Target, small ribosomal subunit protein uS15: MALTAEQKKEILGQYGLHDTDTGSPEAQVALLTKRIQDLTEHLKVHKHDHHSRRGLLLLVGRRRRLLKYVAQVDVARYRSLIERLGLRR

Starting design, a 70-residue minibinder: PSEDEQLRELLEDVYEEIKEYLGPLLGEEEFKKLVIEHLREQYEEFAKEAKDPEELKKVYEEVIEKVRNA

Computed backbone of the complex, before any changes:
């Protein structure tokens, strides 16, 4: 599930470190989280869509890797990010 | 922790997280099959660029076996 330009702008504005932030771990995790949510809803209806199931696995893995990186660099940033996004620890 | 232990932990964390999303939808056997298939495909891709493909394979096989026996 691809994000629209408007969705990306809104998410980057809310979770970016500054108004032009497209690359911080926080921004990337936020974008991945929205894509994961959209793909999960898609799969509730289309549960045998193997391409989308594999896509979900890939997105979750990527997000987990970024979160692990943030936790290693700055625990406070990690805690803030997971709390703001409603993610498990 | 070694790179192998870090990778194993990452793969196990991803498995547990994906279980929350897909477990209720697929049932246990279909979910396990999906995860094992994905892990094998992921190994194939990463092995092309791995410094030590045999060590990488050991980590993936350990996780696959854990999923199979879960």
């Amino acid at each position: 599930m691809a994000l629209t330009a408007e969705q990306k702008k809104e998410i980057l504005g809310q979770y970016g470190l500054h108004d032009t932030d497209t690359g911080s771990p926080e921004a990337q995790v936020a974008l991945l989280t929205k894509r994961i949510q959209d793909l999960t809803e898609h799969l509730k209806v289309h549960k045998h869509d193997h391409h989308s199931r594999r896509g979900l696995l890939l997105l979750v893995g990527r997000r987990r890797r970024l979160l692990k990186y943030v936790a290693q660099v700055d625990v406070a940033r990690y805690r803030s990010l997971i709390e703001r996004l409603g993610l498990r620890r | 922790p070694s790179e192998d232990e870090q990778l194993r932990e990452l793969l196990e964390d991803v498995y547990e997280e994906i279980k929350e999303y897909l477990g209720p939808l697929l049932g246990e056997e279909e979910f396990k099959k999906l995860v094992i298939e994905h892990l094998r495909e992921q190994y194939e891709e990463f092995a092309k660029e791995a410094k030590d493909p045999e060590e990488l394979k050991k980590v993936y096989e350990e996780v696959i076996e854990k999923v199979r026996n879960a």

The site on uS15 was largely helical, with a hydrophobic patch (Ile36, Leu43, Leu56, Leu57, Leu58 and Val60) and numerous basic residues, including Arg53, Arg54, Arg63, Arg64 and Arg65. The starting binder engaged it through helices 1 and 2 and the loop between them. All structures and binding effects described here were computed, and would need experimental confirmation.

## Mutant 1: L25E

L25E gave a loss in predicted affinity. Binder Leu25, in helix 1, had rested against target Leu43, and the mutant could not be placed reliably on the target. A charged carboxylate was probably a poor partner for that nonpolar side chain.

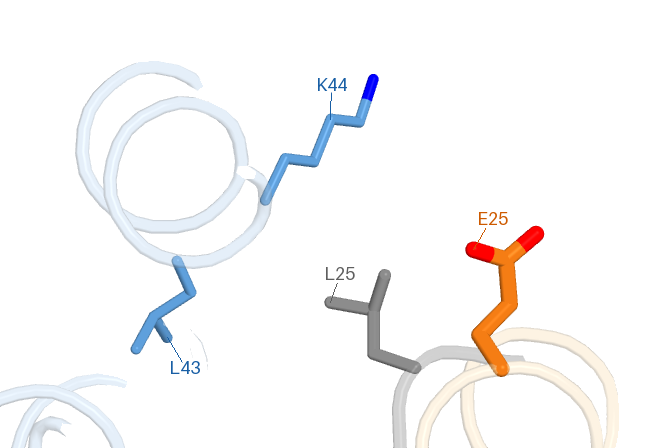
L25E overlaid on the baseline pose, with the old side chain in gray, the new one in orange, and target Leu43 and Lys44 in blue. Only one of the repeated predictions is pictured each time, with dashes for its possible hydrogen bonds; a bond that most other predictions lack is treated as absent in the text.

## Mutant 2: L25W

For predicted binding, L25W was detrimental. No dependable pose emerged to show whether tryptophan kept the contact with target Leu43. Since both a charged and a bulky aromatic replacement fared worse, the position appeared to suit an aliphatic side chain of moderate size.

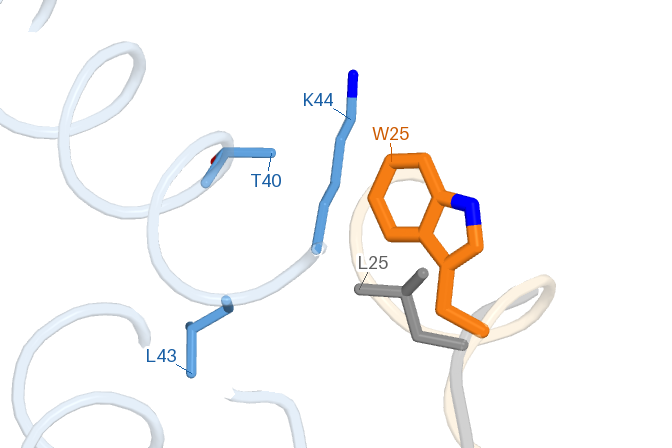
L25W overlaid on the baseline pose, with target Thr40, Leu43 and Lys44.

## Mutant 3: I18E

I18E was of interest because it impaired modelled binding. Binder Ile18, in helix 1, had lain against target Leu56, Leu57 and Val60. The mutant's placement was uncertain, but burying a charge among these residues would be expected to cost hydration with little in return.

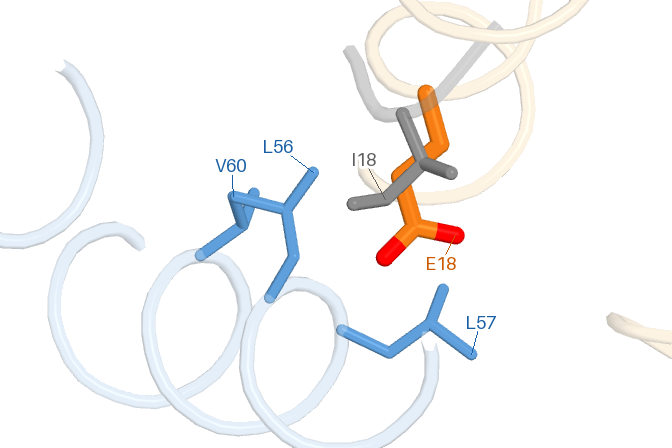
I18E overlaid on the baseline pose, with target Leu56, Leu57 and Val60.

## Mutant 4: H38F

The prediction for H38F was impaired binding. Binder His38, in helix 2, had contacted target Leu57 and Leu58, whereas the mutant had no well-defined binding mode. Phenylalanine might seem a natural partner for leucines, so histidine's smaller size or polarity may have mattered.

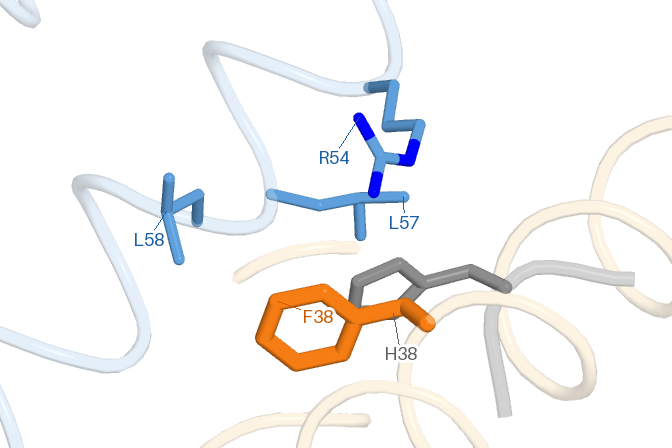
H38F with target Arg54, Leu57 and Leu58.

## Mutant 5: L26F

L26F lowered predicted affinity. Binder Leu26, in the loop after helix 1, had leaned on target Arg53. The rigid aromatic ring may have fitted this turn poorly, although the mutant complex was too uncertain to confirm that.

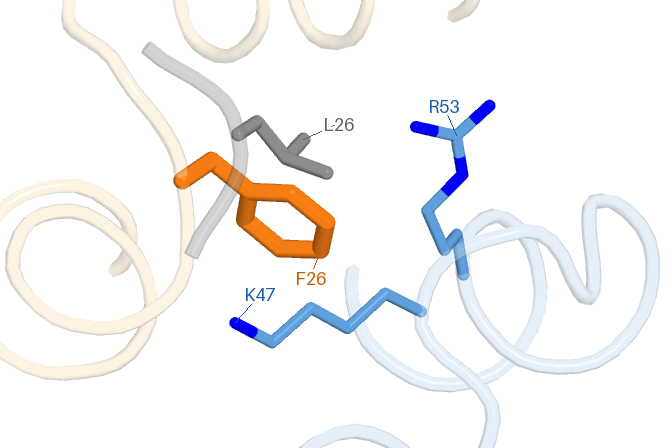
L26F with target Lys47 and Arg53.

## Mutant 6: E37D

In terms of computed binding, E37D was beneficial. Neither glutamate nor the shorter aspartate at this helix 2 position held a consistent target contact. Elsewhere, binder Glu20 gained a salt bridge to target Arg88, suggesting an indirect effect without establishing its cause. E37D was carried into the baseline.

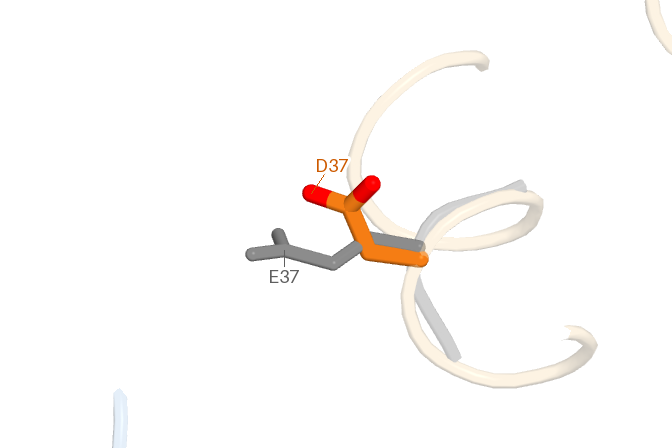
E37D with the previous binder overlaid on the new pose and no target residue near enough to draw.

## Mutant 7: D52V

D52V was notable for sharply impairing predicted binding. Binder Asp52, in a loop, had no persistent target contact, and valine only grazed target Gln7. Binder Val14 also lost its packing against target Gly61. Removing the aspartate may have disturbed the loop or weakened attraction to the basic target.

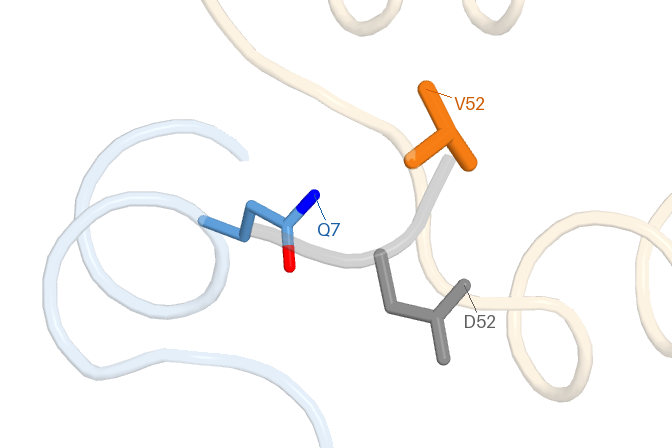
D52V with target Gln7, the previous binder overlaid on the new pose.

## Mutant 8: E55Y

Modelling of E55Y returned essentially unaltered binding, and the edit was not kept. Neither side chain at this helix 3 position engaged the target steadily. The bridge from binder Glu20 to target Arg88 disappeared without evident cost, suggesting that it contributed little.

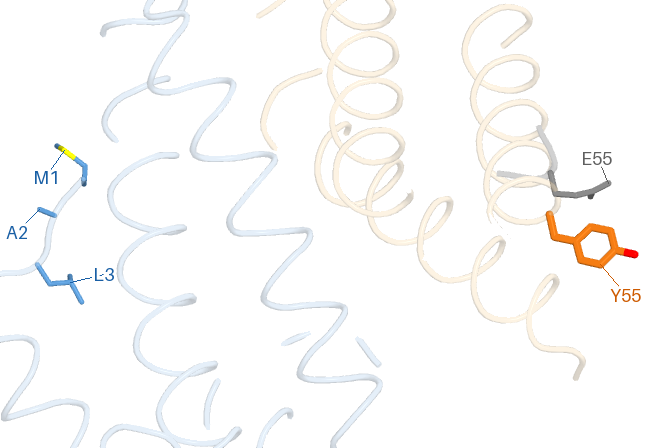
E55Y with target Met1, Ala2 and Leu3.

## Mutant 9: K51E

K51E led to a drop in predicted affinity. This binder loop position made no lasting target contact before or after the charge reversal, so the contacts did not explain the result. Extra negative charge was evidently not enough to help against a basic site.

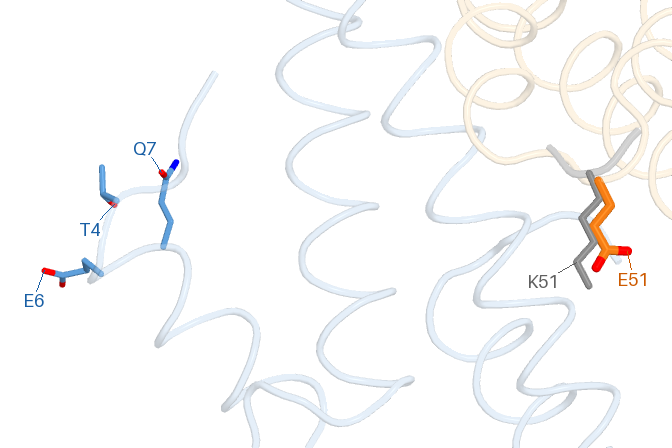
K51E with target Thr4, Glu6 and Gln7.

## Mutant 10: V14I

As far as modelled binding went, V14I was favorable. Like valine, isoleucine in helix 1 sat against target Gly61 and Arg64. Glycine leaves a hollow on a helix surface, which the additional carbon plausibly filled better. The gain came although binder Ile18 lost contact with target Leu56 and binder Glu20 lost its bridge to target Arg88. The baseline became V14I/E37D.

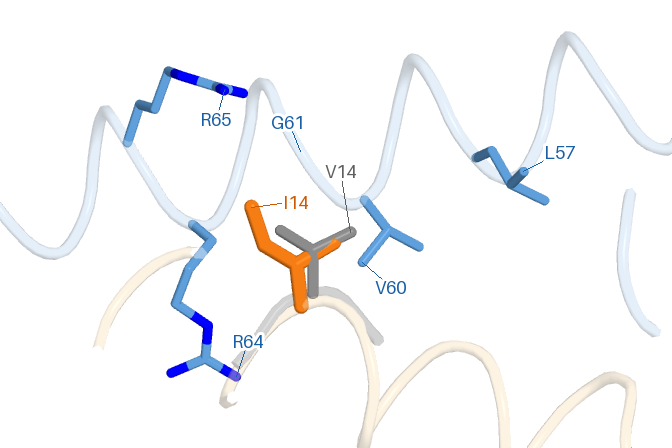
V14I with target Leu57, Val60, Gly61, Arg64 and Arg65.

## Mutant 11: D13E

D13E merited attention because it greatly weakened predicted binding. Glutamate preserved the packing of binder Asp13, in helix 1, against target Arg64 and added a salt bridge to target Lys68. These contacts did not account for the loss, though the longer side chain may have been costlier to hold in place.

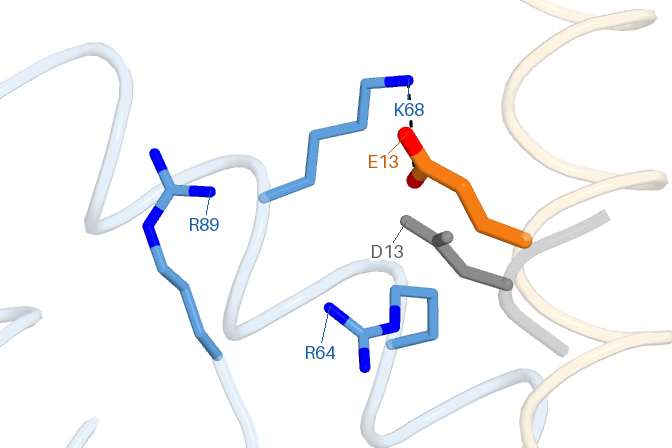
D13E with target Arg64, Lys68 and Arg89.

## Mutant 12: E41D

The computed result for E41D was severely impaired binding. Binder Glu41, in helix 2, had formed a salt bridge with target Arg54, while aspartate found no stable partner. With the charge unchanged, the likely cause was the loss of one methylene group's reach.

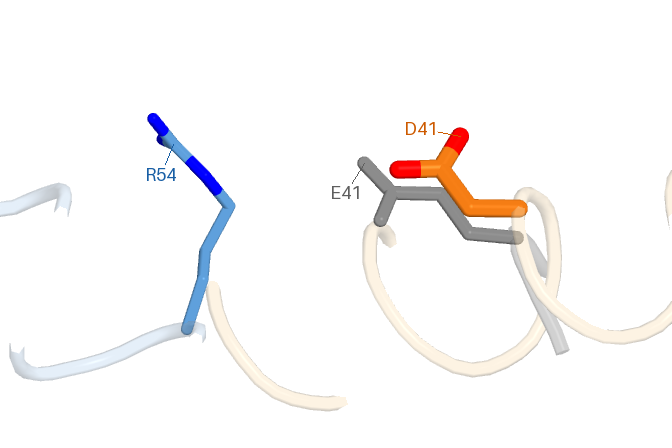
E41D with target Arg54.

## Mutant 13: Y60M

Y60M produced a large loss in predicted affinity. Binder Tyr60, in helix 3, had only brushed target Arg65, and methionine made no regular target contact. So slight a contact seemed insufficient to explain the effect, and the ring may also have supported the binder's own fold.

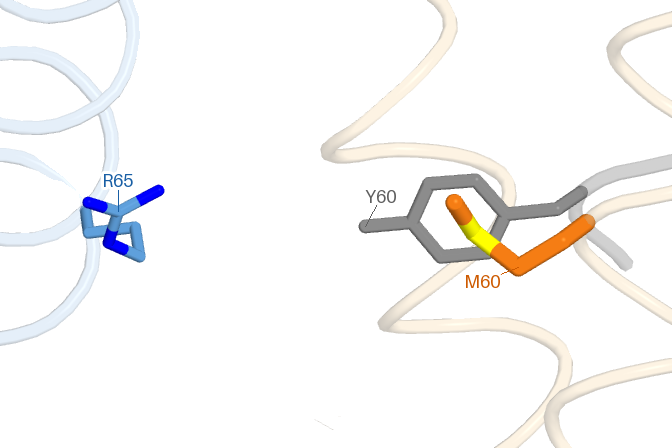
Y60M with target Arg65.

## Mutant 14: Q6Y

For expected binding, Q6Y was about neutral. Binder Gln6, early in helix 1, had lightly touched target Lys68 and Gln72. Tyrosine settled against that lysine, which also gained a salt bridge from binder Glu9. These added contacts brought no clear benefit, and the baseline was unchanged.

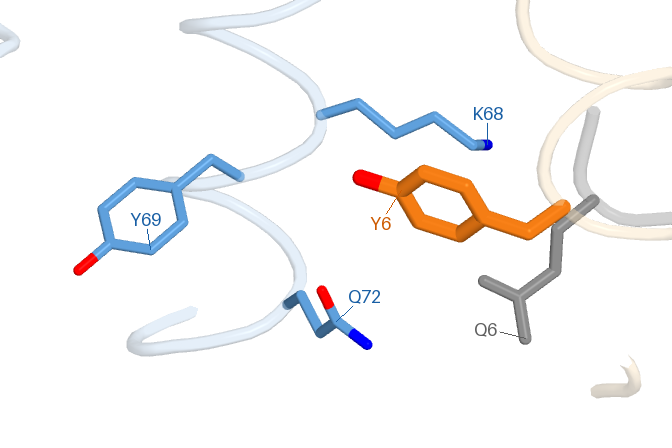
Q6Y with target Lys68, Tyr69 and Gln72.

## Mutant 15: L10Q

L10Q was informative in that it strongly impaired modelled binding. Binder Leu10, in helix 1, had nestled against target Arg64 and Arg65, and the mutant yielded no trustworthy pose. Arginine has a nonpolar stem beneath its charged tip, which leucine probably covered better than polar glutamine could.

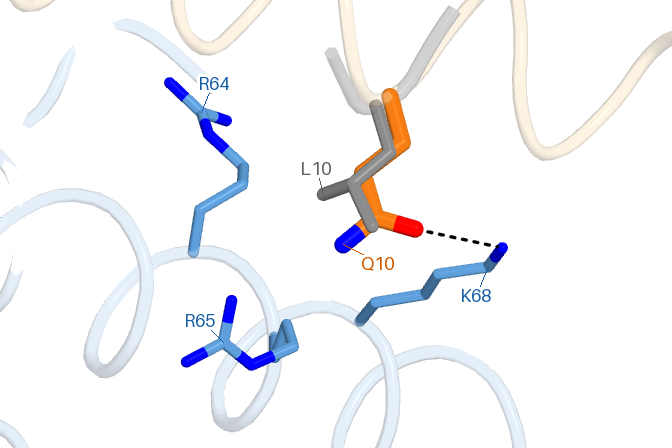
L10Q with target Arg64, Arg65 and Lys68.

## Mutant 16: E17D

The prediction for E17D was improved binding. Binder Glu17, in helix 1, had packed against target Val60 and bridged to target Arg63 and Arg64. Aspartate kept the Val60 and Arg64 contacts but exchanged Arg63 for target Arg88, while binder Tyr21 gained packing against target Thr40. The shorter acid may have fitted this arginine cluster more snugly. E17D joined the baseline.

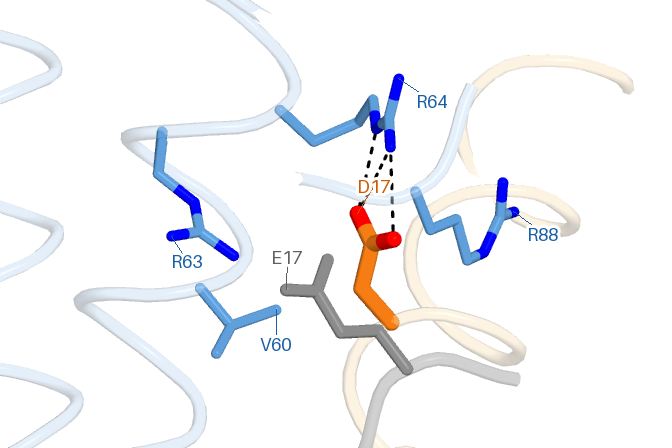
E17D with target Val60, Arg63, Arg64 and Arg88.

## Mutant 17: E20D

E20D reduced predicted affinity. Binder Glu20, in helix 1, had made only marginal contact with target Arg88. Aspartate formed a salt bridge to it, but binder Leu10 lost its packing against target Lys68. The bridge may have added little because binder Asp17 already engaged the same arginine.

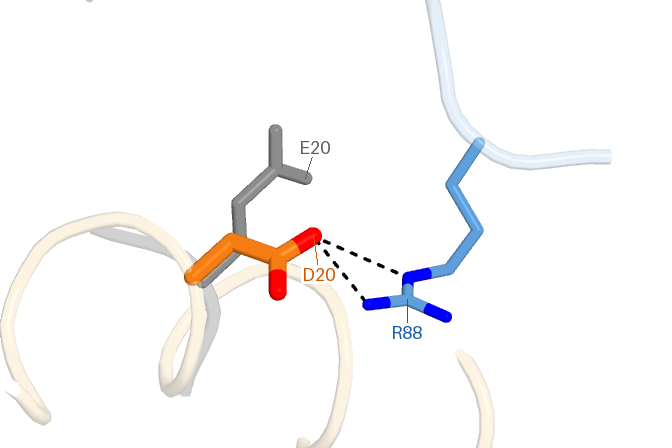
E20D with target Arg88.

## Final design and interface preferences

The best design overall was V14I/E17D/E37D, whose predicted binding was far better than that of the start.

Final sequence: PSEDEQLRELLEDIYEDIKEYLGPLLGEEEFKKLVIDHLREQYEEFAKEAKDPEELKKVYEEVIEKVRNA

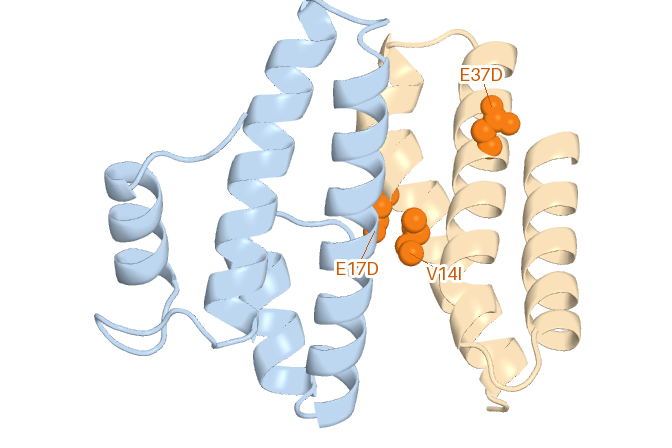
The final complex, with the target in pale blue, the binder in pale orange and the side chains changed by V14I/E17D/E37D as orange spheres.

The predictions favored a nonpolar face on binder helix 1. In the confidently modelled final complex, Leu10 lay against target Arg64, Arg65 and Lys68, Ile14 against target Gly61 and Arg64, and Ile18 against target Leu57 and Val60. Binder Leu25 covered target Leu43 and Lys44. On helix 2, histidine was preferred to phenylalanine at position 38, opposite target Leu57 and Leu58. Binder Tyr21, Leu22 and Leu34 added packing, and Tyr21 hydrogen-bonded to target Arg63, but these positions were not varied.

Around this face, the predictions favored acids of particular lengths. Aspartate was preferred at binder positions 13 and 17, which together bridged to target Arg64, Lys68 and Arg88, and at position 37, which had no steady target partner. Glutamate was preferred at binder position 41, where it reached target Arg54. Binder Glu30, also unvaried, paired with target Arg53.

The predictions disfavored polar or charged replacements at binder positions 10, 18 and 25, aromatic bulk at 25 and 26, and the edits tried at binder Lys51, Asp52 and Tyr60, despite their scant target contact. An added salt bridge was not in itself a reliable sign of better predicted binding.